The target is a LAGLIDADG homing endonuclease domain-containing protein from an unclassified member of the Caudoviricetes.

Target sequence: MERVIKTVSFFLKCQGAKDFSINQRNNILYVSCSDKKDAIRELYDFIRFDYNPYHKNVLIPTLKNDFLLSIEVKQ

Starting minibinder sequence: MKEIGRFRVEEVVKSDEFVYFLTLYDKEKDRTVRVIFIDRDGKVRLIVRDEEGNRVELTAREREEIIALVRSQ

Backbone model:
């Protein structure tokens, strides 16, 4: 879980986001960001197309809205 | 500390066996540049952006030096 949190944080910083939150509930991360218009959608795409294919599809992202993403972390 | 062309390497962090994060300082534009390095089976993808999220272009030599740096970790 800690590695996923670091990856999400670095990715959002890389997209230019300055104010975002990552909240863990069990094996699910809730990621919110409203200060960078497309950051959440880009993170969703990154997980699906750049991260999961190389990491055995252990992350299940669900796009809740333009500013909120949940990420279920499988083993 | 290492330098790659116009960039000074500030930090290299291994996320896992396929993903590294680099923080570079661009001495020419006086800005921080972040790199997400993704390598699987020898195919390397770099995501390179400044702190505002703008895409930053690398020269072929800068790309090669980043790959060499990561592989020396």
């Amino acid at each position: 879980m800690e590695r996923v949190i670091k990856t999400v944080s670095f990715f959002l910083k890389c997209q230019g986001a300055k104010d975002f939150s990552i909240n863990q509930r069990n094996n699910i991360l809730y990621v919110s960001c409203s200060d960078k218009k497309d950051a959440i959608r880009e993170l969703y795409d990154f997980i699906r197309f750049d991260y999961n294919p190389y990491h055995k599809n252990v992350l299940i992202p669900t796009l809740k809205n333009d500013f909120l993403l949940s990420i279920e972390v499988k083993q | 500390m290492k330098e790659i062309g116009r960039f000074r390497v500030e930090e290299v962090v291994k996320s896992d066996e396929f993903v590294y994060f680099l923080t570079l300082y661009d001495k020419e534009k006086d800005r921080t540049v972040r790199v997400i390095f993704i390598d699987r089976d020898g195919k390397v993808r770099l995501i390179v952006r400044d702190e505002e999220g703008n895409r930053v272009e690398l020269t072929a030599r800068e790309r090669e030096e980043i790959i060499a740096l990561v592989r020396s970790q």

All structures and effects described here are predictions from a structural model, plausible but not verified by experiment.

## Mutant 1: Val35→Leu

Val35→Leu, in the binder's fourth strand, is likely a wash. Valine only grazes the target's Phe10, and the longer leucine does the same, so the extra carbon appears to find little to pack against. The starting design remains the template, meaning the best design so far, on which each new mutant is built.

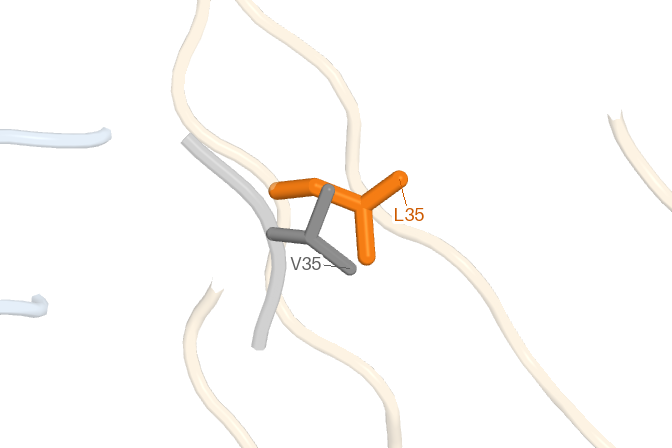
Val35→Leu, with the old side chain gray and the new one orange; target residues, blue in close-ups, are too distant to appear here. Each close-up shows one of several predicted models, with close polar atoms joined by dashes; only those that persist from model to model count as bonds in the text.

## Mutant 2: Phe21→Asn and Arg40→Glu

Compared with the template, Phe21→Asn with Arg40→Glu is predicted to reduce affinity. Phe21, in the binder's third strand, lies against Thr7 and Phe10 on a target helix. Arg40, in the fourth, hydrogen bonds to the target backbone at Pro53 and Tyr54. The mutant cannot be placed reliably, so the cost could come from lost hydrophobic surface, the reversed charge, or both.

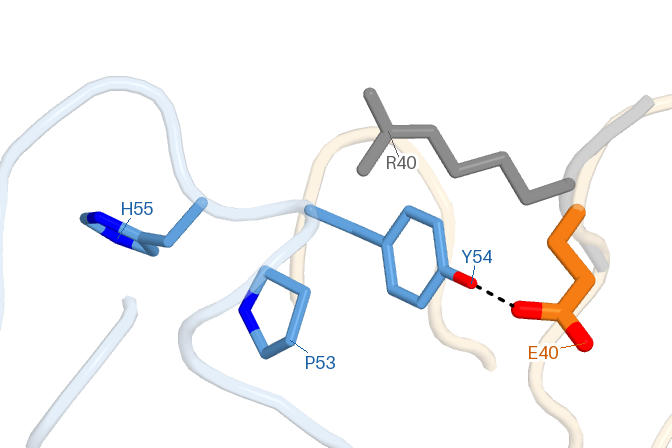
Arg40→Glu beside the target's Pro53, Tyr54 and His55.

## Mutant 3: Asp16→Glu and Leu22→Ile

The predicted effect of Asp16→Glu with Leu22→Ile is favorable. Asp16, in the binder's second strand, contacts the target's His55. Glutamate carries the same charge one carbon farther out, and instead forms a salt bridge with target Arg3 and a hydrogen bond with Tyr51. Binder residue 22 goes from brushing target Phe10 to no consistent contact. Glutamate's reach is therefore the likelier explanation, though the pair does not isolate it. Both mutations enter the template.

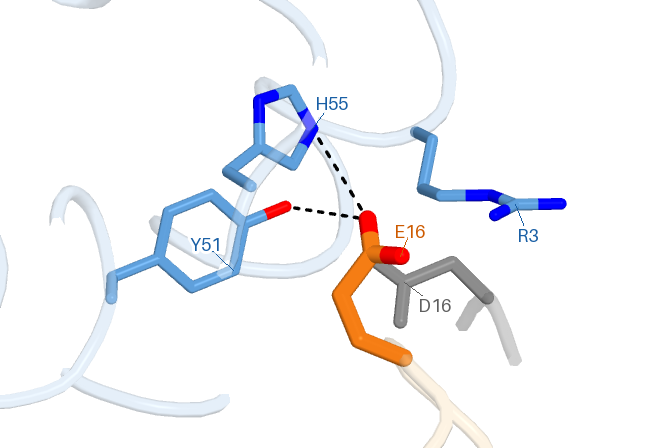
Asp16→Glu with the target's Arg3, Tyr51 and His55.

## Mutant 4: Glu16→Tyr

Against the target, the Glu16→Tyr mutant is expected to perform worse than the template. Tyrosine only skims the target's Arg3, giving up the salt bridge along with glutamate's contacts to target Tyr51. A bulky, neutral ring seems a poor substitute for a flexible acid beside an arginine. Glu16 stays.

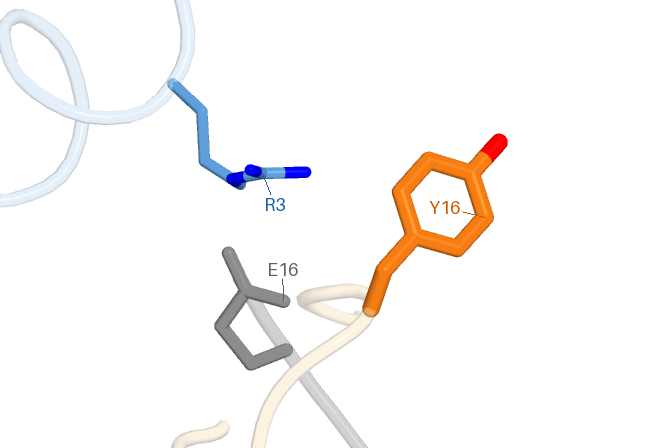
Glu16→Tyr near the target's Arg3, with the old binder laid onto the new pose.

## Mutant 5: Ser15→His

The Ser15→His mutant is predicted to bind far less tightly than the template. Serine, in the binder's second strand, hydrogen bonds to Thr7 on a target helix. With histidine there is no dependable model of the complex. The ring may be too large for a spot where strand and helix approach closely.

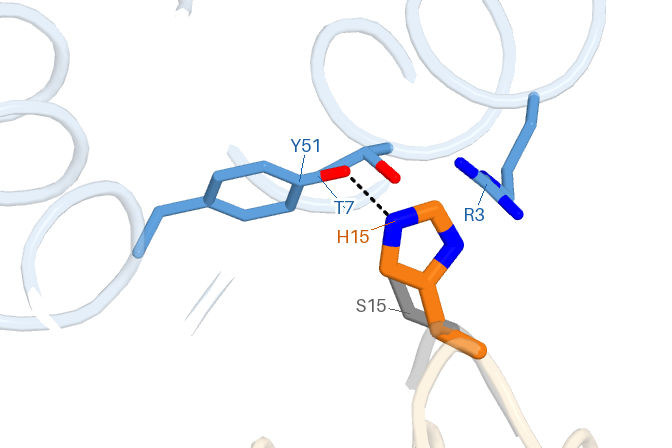
Ser15→His among the target's Arg3, Thr7 and Tyr51.

## Mutant 6: Glu16→Asp and Arg49→Ala

With the template as reference, the prediction for Glu16→Asp plus Arg49→Ala is worse. The shorter acid keeps its hydrogen bond to the target's Tyr51 but loses the salt bridge to Arg3. In the binder's fifth strand, Arg49 rests against target Cys14 and Gln15, whereas alanine scarcely reaches Cys14. Either shortening could explain the decline, and neither is kept.

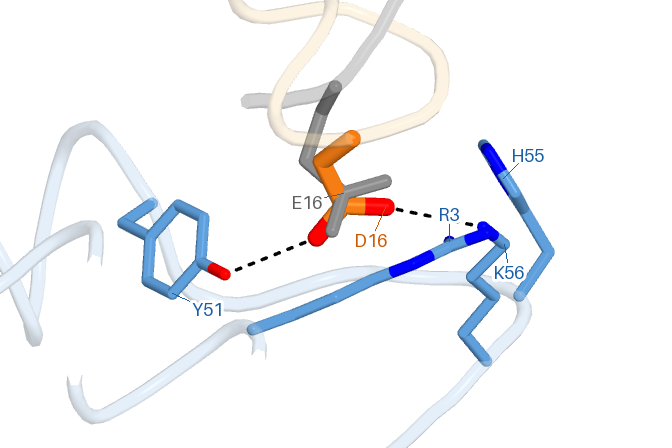
Glu16→Asp with the target's Arg3, Tyr51, His55 and Lys56.

## Mutant 7: Phe21→Leu

Phe21→Leu is likely a large improvement. Leucine packs against the target's Thr7 and Phe10 just as phenylalanine does, while contact with target Phe46 passes from the binder's Ile38 to its Ile47. These contacts alone do not explain so large a gain. Perhaps a smaller side chain that is still hydrophobic lets the sheet settle better against the helix. Leu21 joins the template.

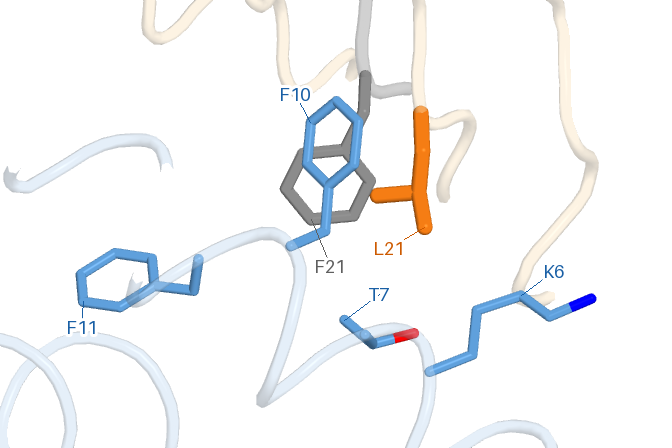
Phe21→Leu facing the target's Lys6, Thr7, Phe10 and Phe11.

## Mutant 8: Leu21→His and Ile38→Ser

Leu21→His with Ile38→Ser is predicted to reduce affinity sharply. In the template, Leu21 covers the target's Thr7 and Phe10, and Ile38, in the fourth strand, lies against target Asp50. Both replacements are more polar, and the mutant has no convincing placement. Burying polar groups without partners is costly, which may be the problem at either site.

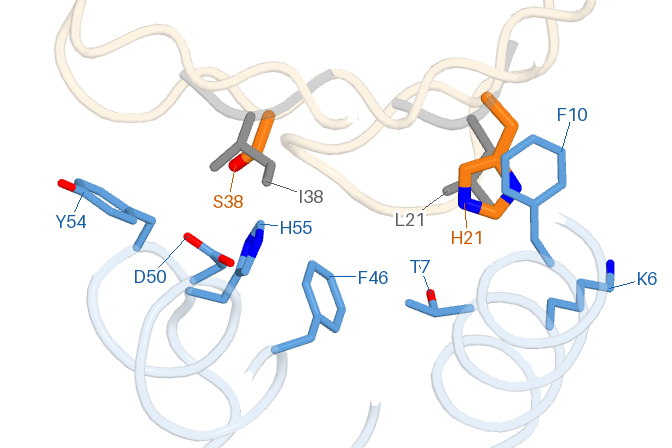
Leu21→His and Ile38→Ser, with target residues including Thr7, Phe10, Phe46 and Asp50.

## Mutant 9: Arg34→Asp and Arg40→Tyr

The computed effect of Arg34→Asp with Arg40→Tyr is strongly detrimental. Arg34, in the binder's fourth strand, stretches across the target's Phe10, Lys13 and Cys14. Arg40 in this template hydrogen bonds to the target backbone at Asp50 and Asn52. Aspartate is probably too short for the first job, and tyrosine lacks arginine's array of hydrogen bond donors for the second. With the mutant's position uncertain, neither idea can be checked.

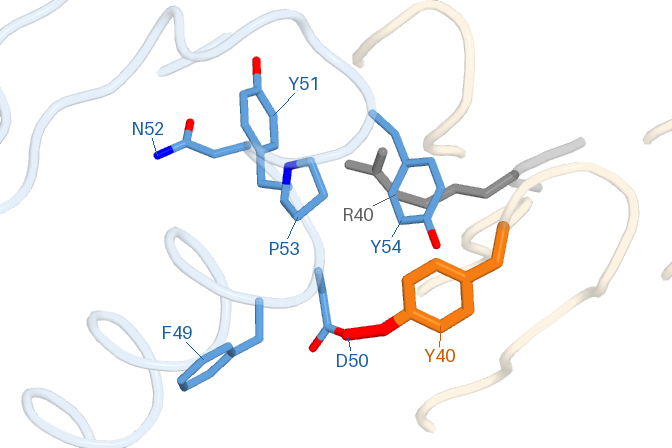
Arg40→Tyr alongside the target segment from Phe49 to Tyr54.

## Mutant 10: Lys27→Arg

The Lys27→Arg mutant is expected to perform on par with the template. This binder loop position makes no lasting contact with the target as either residue, and its positive charge is conserved, so the interface presumably feels little difference. The template keeps lysine.

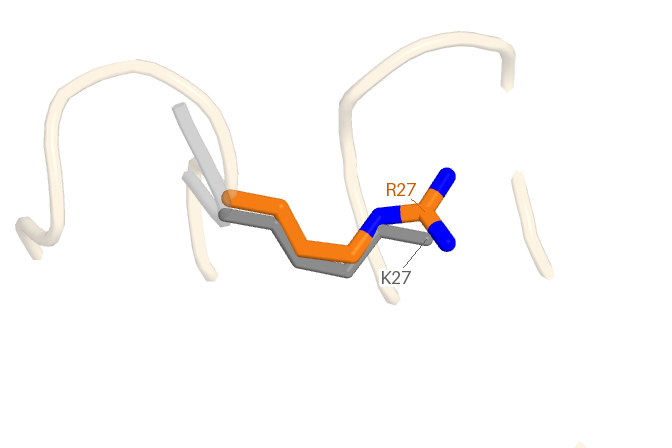
Lys27→Arg, with no target residue near enough to be drawn.

## Mutant 11: Ser15→Glu and Glu16→Arg

With Ser15→Glu and Glu16→Arg, the modelled complex holds together far less tightly than the template's. Glu15 hydrogen bonds to the target's Thr7 and Tyr51 and packs more widely than serine. Arg16 loses the salt bridge to target Arg3 and turns to Tyr51 and Pro53. Crowding at position 15 or like charges near Arg3 could be responsible. New contacts do not guarantee a better design.

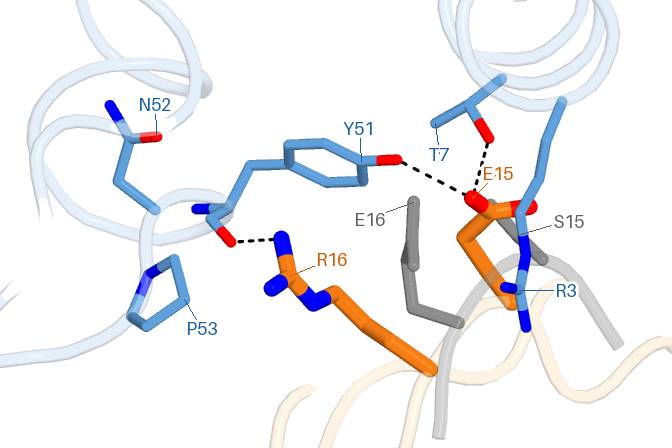
Ser15→Glu and Glu16→Arg with the target's Arg3, Thr7, Tyr51, Asn52 and Pro53.

## Mutant 12: Val19→Leu and Arg34→Tyr

Set against the template, Val19→Leu plus Arg34→Tyr is predicted to be better. Val19, in the binder's third strand, touches the target's Tyr51, and the longer leucine also reaches Phe46. Tyr34 covers target Phe10, Lys13 and Cys14 as arginine does, but offers an aromatic face and puts no positive charge beside the lysine. Either change could help. Elsewhere, binder Glu16 gains a hydrogen bond to target His55, and binder Arg40 a salt bridge to target Asp50. Both mutations are carried forward.

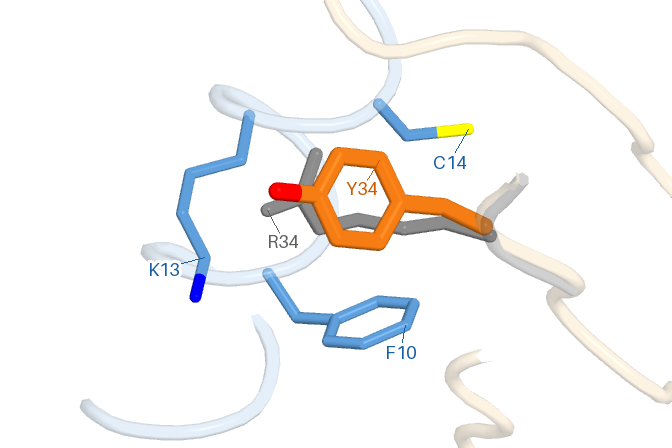
Arg34→Tyr against the target's Phe10, Lys13 and Cys14.

## Mutant 13: Glu16→Gln and Asp50→Trp

Glu16→Gln with Asp50→Trp is likely a major setback. Glutamine, similar in shape but uncharged, holds on to the target's Tyr51 and lets go of His55. The binder's own Asp50, in the fifth strand, only grazes target Lys13 and Cys14, and tryptophan adds no real packing. The neighboring binder loop also loses backbone hydrogen bonds to target Lys18 and Lys36, so the harm may arise at either site.

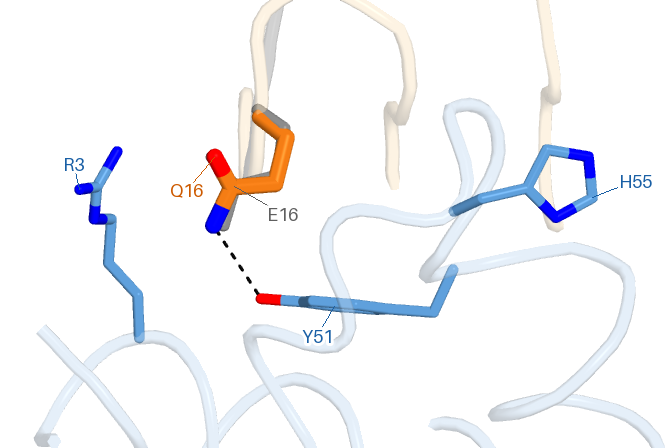
Glu16→Gln with the target's Arg3, Tyr51 and His55.

## Mutant 14: Gly53→Asp

Compared with the template, Gly53→Asp is predicted to reduce affinity greatly. This binder loop glycine lightly touches the target's Cys14, Gln15 and Gly16. Aspartate packs against Gln15 and forms a salt bridge with target Lys36, but the backbone hydrogen bond from binder Glu52 to that lysine disappears. Glycine allows backbone angles that other residues disfavor, and the loop may need that freedom more than a salt bridge.

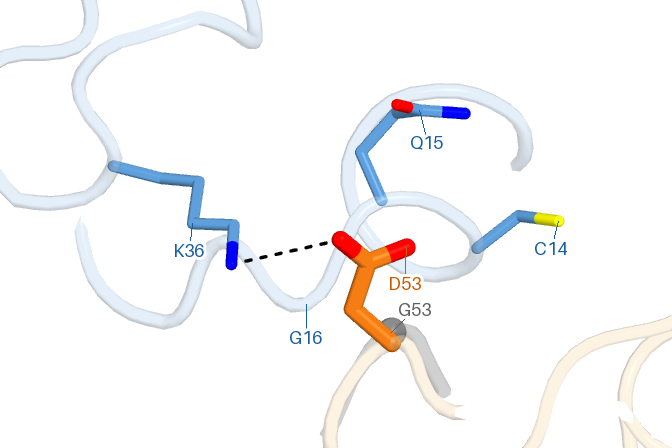
Gly53→Asp near the target's Cys14, Gln15, Gly16 and Lys36.

## Mutant 15: Ser15→Ala and Glu52→Asn

The predicted effect of Ser15→Ala with Glu52→Asn is neutral. Alanine gives up the hydrogen bonds to the target's Arg3 and Thr7. In the binder loop, Asn52 loses a salt bridge to target Lys18 but keeps the backbone bond to Lys36. Unless the mutations offset each other, this suggests that small size matters more than hydrogen bonding at position 15, and that the salt bridge is dispensable. The template is unchanged.

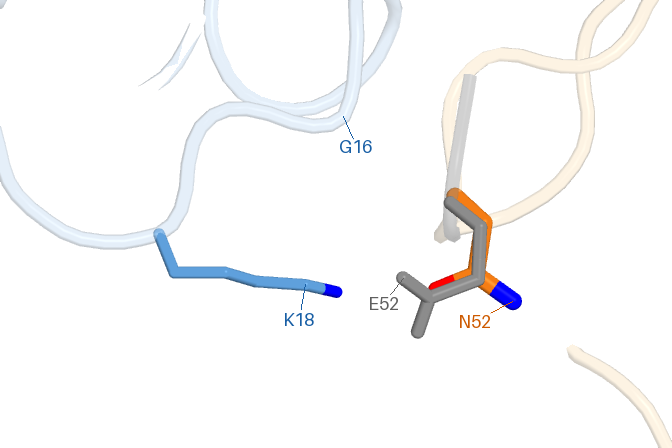
Glu52→Asn beside the target's Gly16 and Lys18.

## Mutant 16: Leu21→Val and Asp50→Arg

The mutant carrying Leu21→Val and Asp50→Arg is expected to bind far less tightly than the template. Valine still meets the target's Phe10, and arginine hardly reaches Cys14. The losses lie elsewhere: binder Leu19 leaves target Phe46, and binder Glu51 and Glu52 release target Lys18. Valine may be too short, or replacing the binder's Asp50 may unsettle the adjacent loop, which also loses contacts in mutant 13.

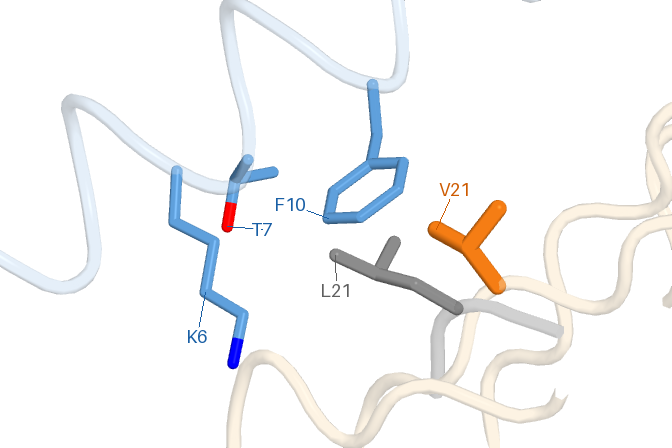
Leu21→Val facing the target's Lys6, Thr7 and Phe10.

## Mutant 17: Ile36→Tyr

With Ile36→Tyr, the complex is predicted to be much weaker than the template's. From the binder's fourth strand, isoleucine nestles among the target's Phe10, Phe11, Cys14 and Phe46, a hydrophobic patch on its helices. Tyrosine yields no trustworthy binding arrangement. Its ring probably overfills the space, and its hydroxyl would find few partners there.

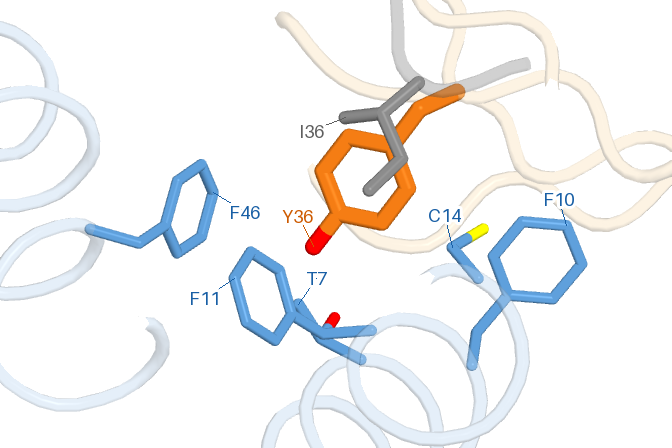
Ile36→Tyr amid the target's Thr7, Phe10, Phe11, Cys14 and Phe46.

## Mutant 18: Ser15→Tyr and Tyr34→Asn

Relative to the template, the prediction for Ser15→Tyr plus Tyr34→Asn is far worse. Tyr15 lies against the target's Arg3 and Lys6 but lacks the hydrogen bond to Thr7. Asn34 still touches target Phe10 and Cys14 but no longer Lys13. Excess bulk at position 15 would fit the earlier mutants, although the smaller surface at position 34 may also count.

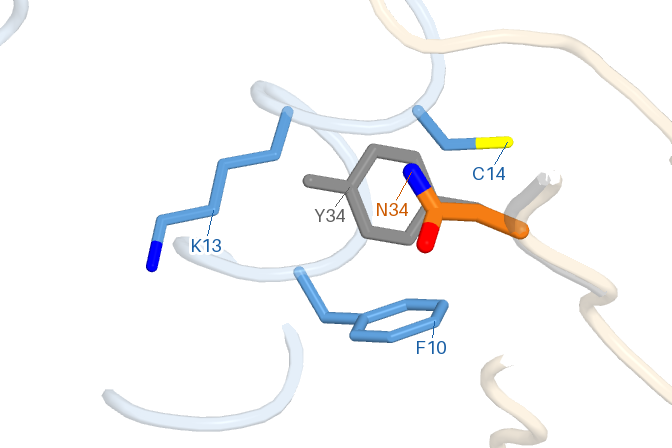
Tyr34→Asn with the target's Phe10, Lys13 and Cys14.

## Mutant 19: Glu16→Lys and Arg49→Glu

Glu16→Lys with Arg49→Glu is likely a severe setback. In the template, Glu16 hydrogen bonds to the target's Tyr51 and His55, while Arg49 leans on target Cys14. With both charges reversed, the binder cannot be positioned with confidence. Lysine cannot accept hydrogen bonds as glutamate does and may repel target Arg3, but its share of the loss is unknown.

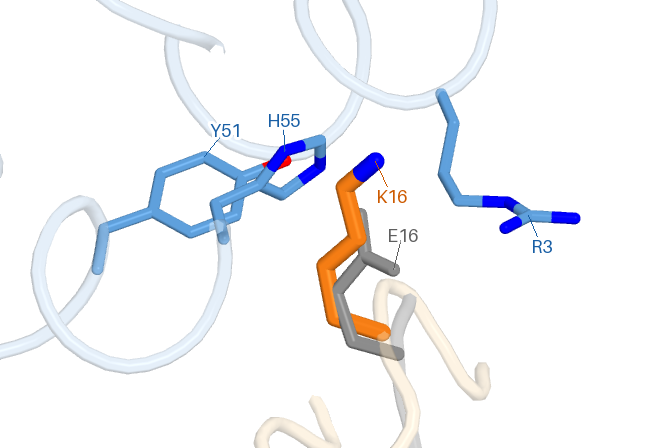
Glu16→Lys near the target's Arg3, Tyr51 and His55, with the mutant laid onto the template's pose.

## What the target wants from a binder

The best design overall is mutant 12, predicted to be far better than the start. It carries Asp16→Glu, Val19→Leu, Phe21→Leu, Leu22→Ile and Arg34→Tyr, and its interface is modelled with confidence.

Final sequence: MKEIGRFRVEEVVKSEEFLYLITLYDKEKDRTVYVIFIDRDGKVRLIVRDEEGNRVELTAREREEIIALVRSQ

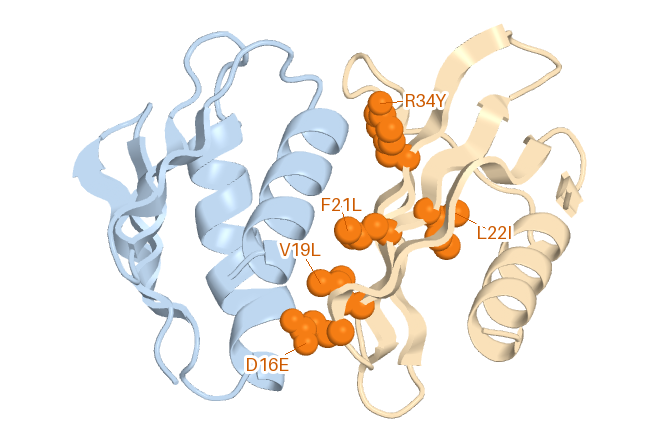
The whole final complex, with the target pale blue, the binder pale orange and side chains that differ from the start as orange spheres.

The predictions favor a sheet that lays well-sized hydrophobic side chains across the target's helices, especially Phe10, Phe11, Cys14, Phe46 and Tyr51. The binder's Ile36 and Leu21 form the center, and each does better than the aromatic residue compared with it. Leu19 and Tyr34, favored as a pair, extend the binder's packing.

Around this center, the predictions favor a small residue at binder position 15 and glutamate at 16, within reach of target Arg3, Tyr51 and His55. The binder's Arg40 and Arg45 pair with target Asp50, though neither is tested alone. Glycine is preferred to aspartate at binder position 53, in the loop whose backbone bonds to target Lys18 and Lys36. Conservative changes at binder positions 27 and 35 make little difference.

The clearest things to avoid in the binder are bulk at positions 15 and 36, loss of Glu16, and an acid in place of Gly53. Polar residues at 21 and 38, short ones at 34 and replacements for the binder's Asp50 or Arg49 also look unfavorable, although those predictions come only from paired mutations.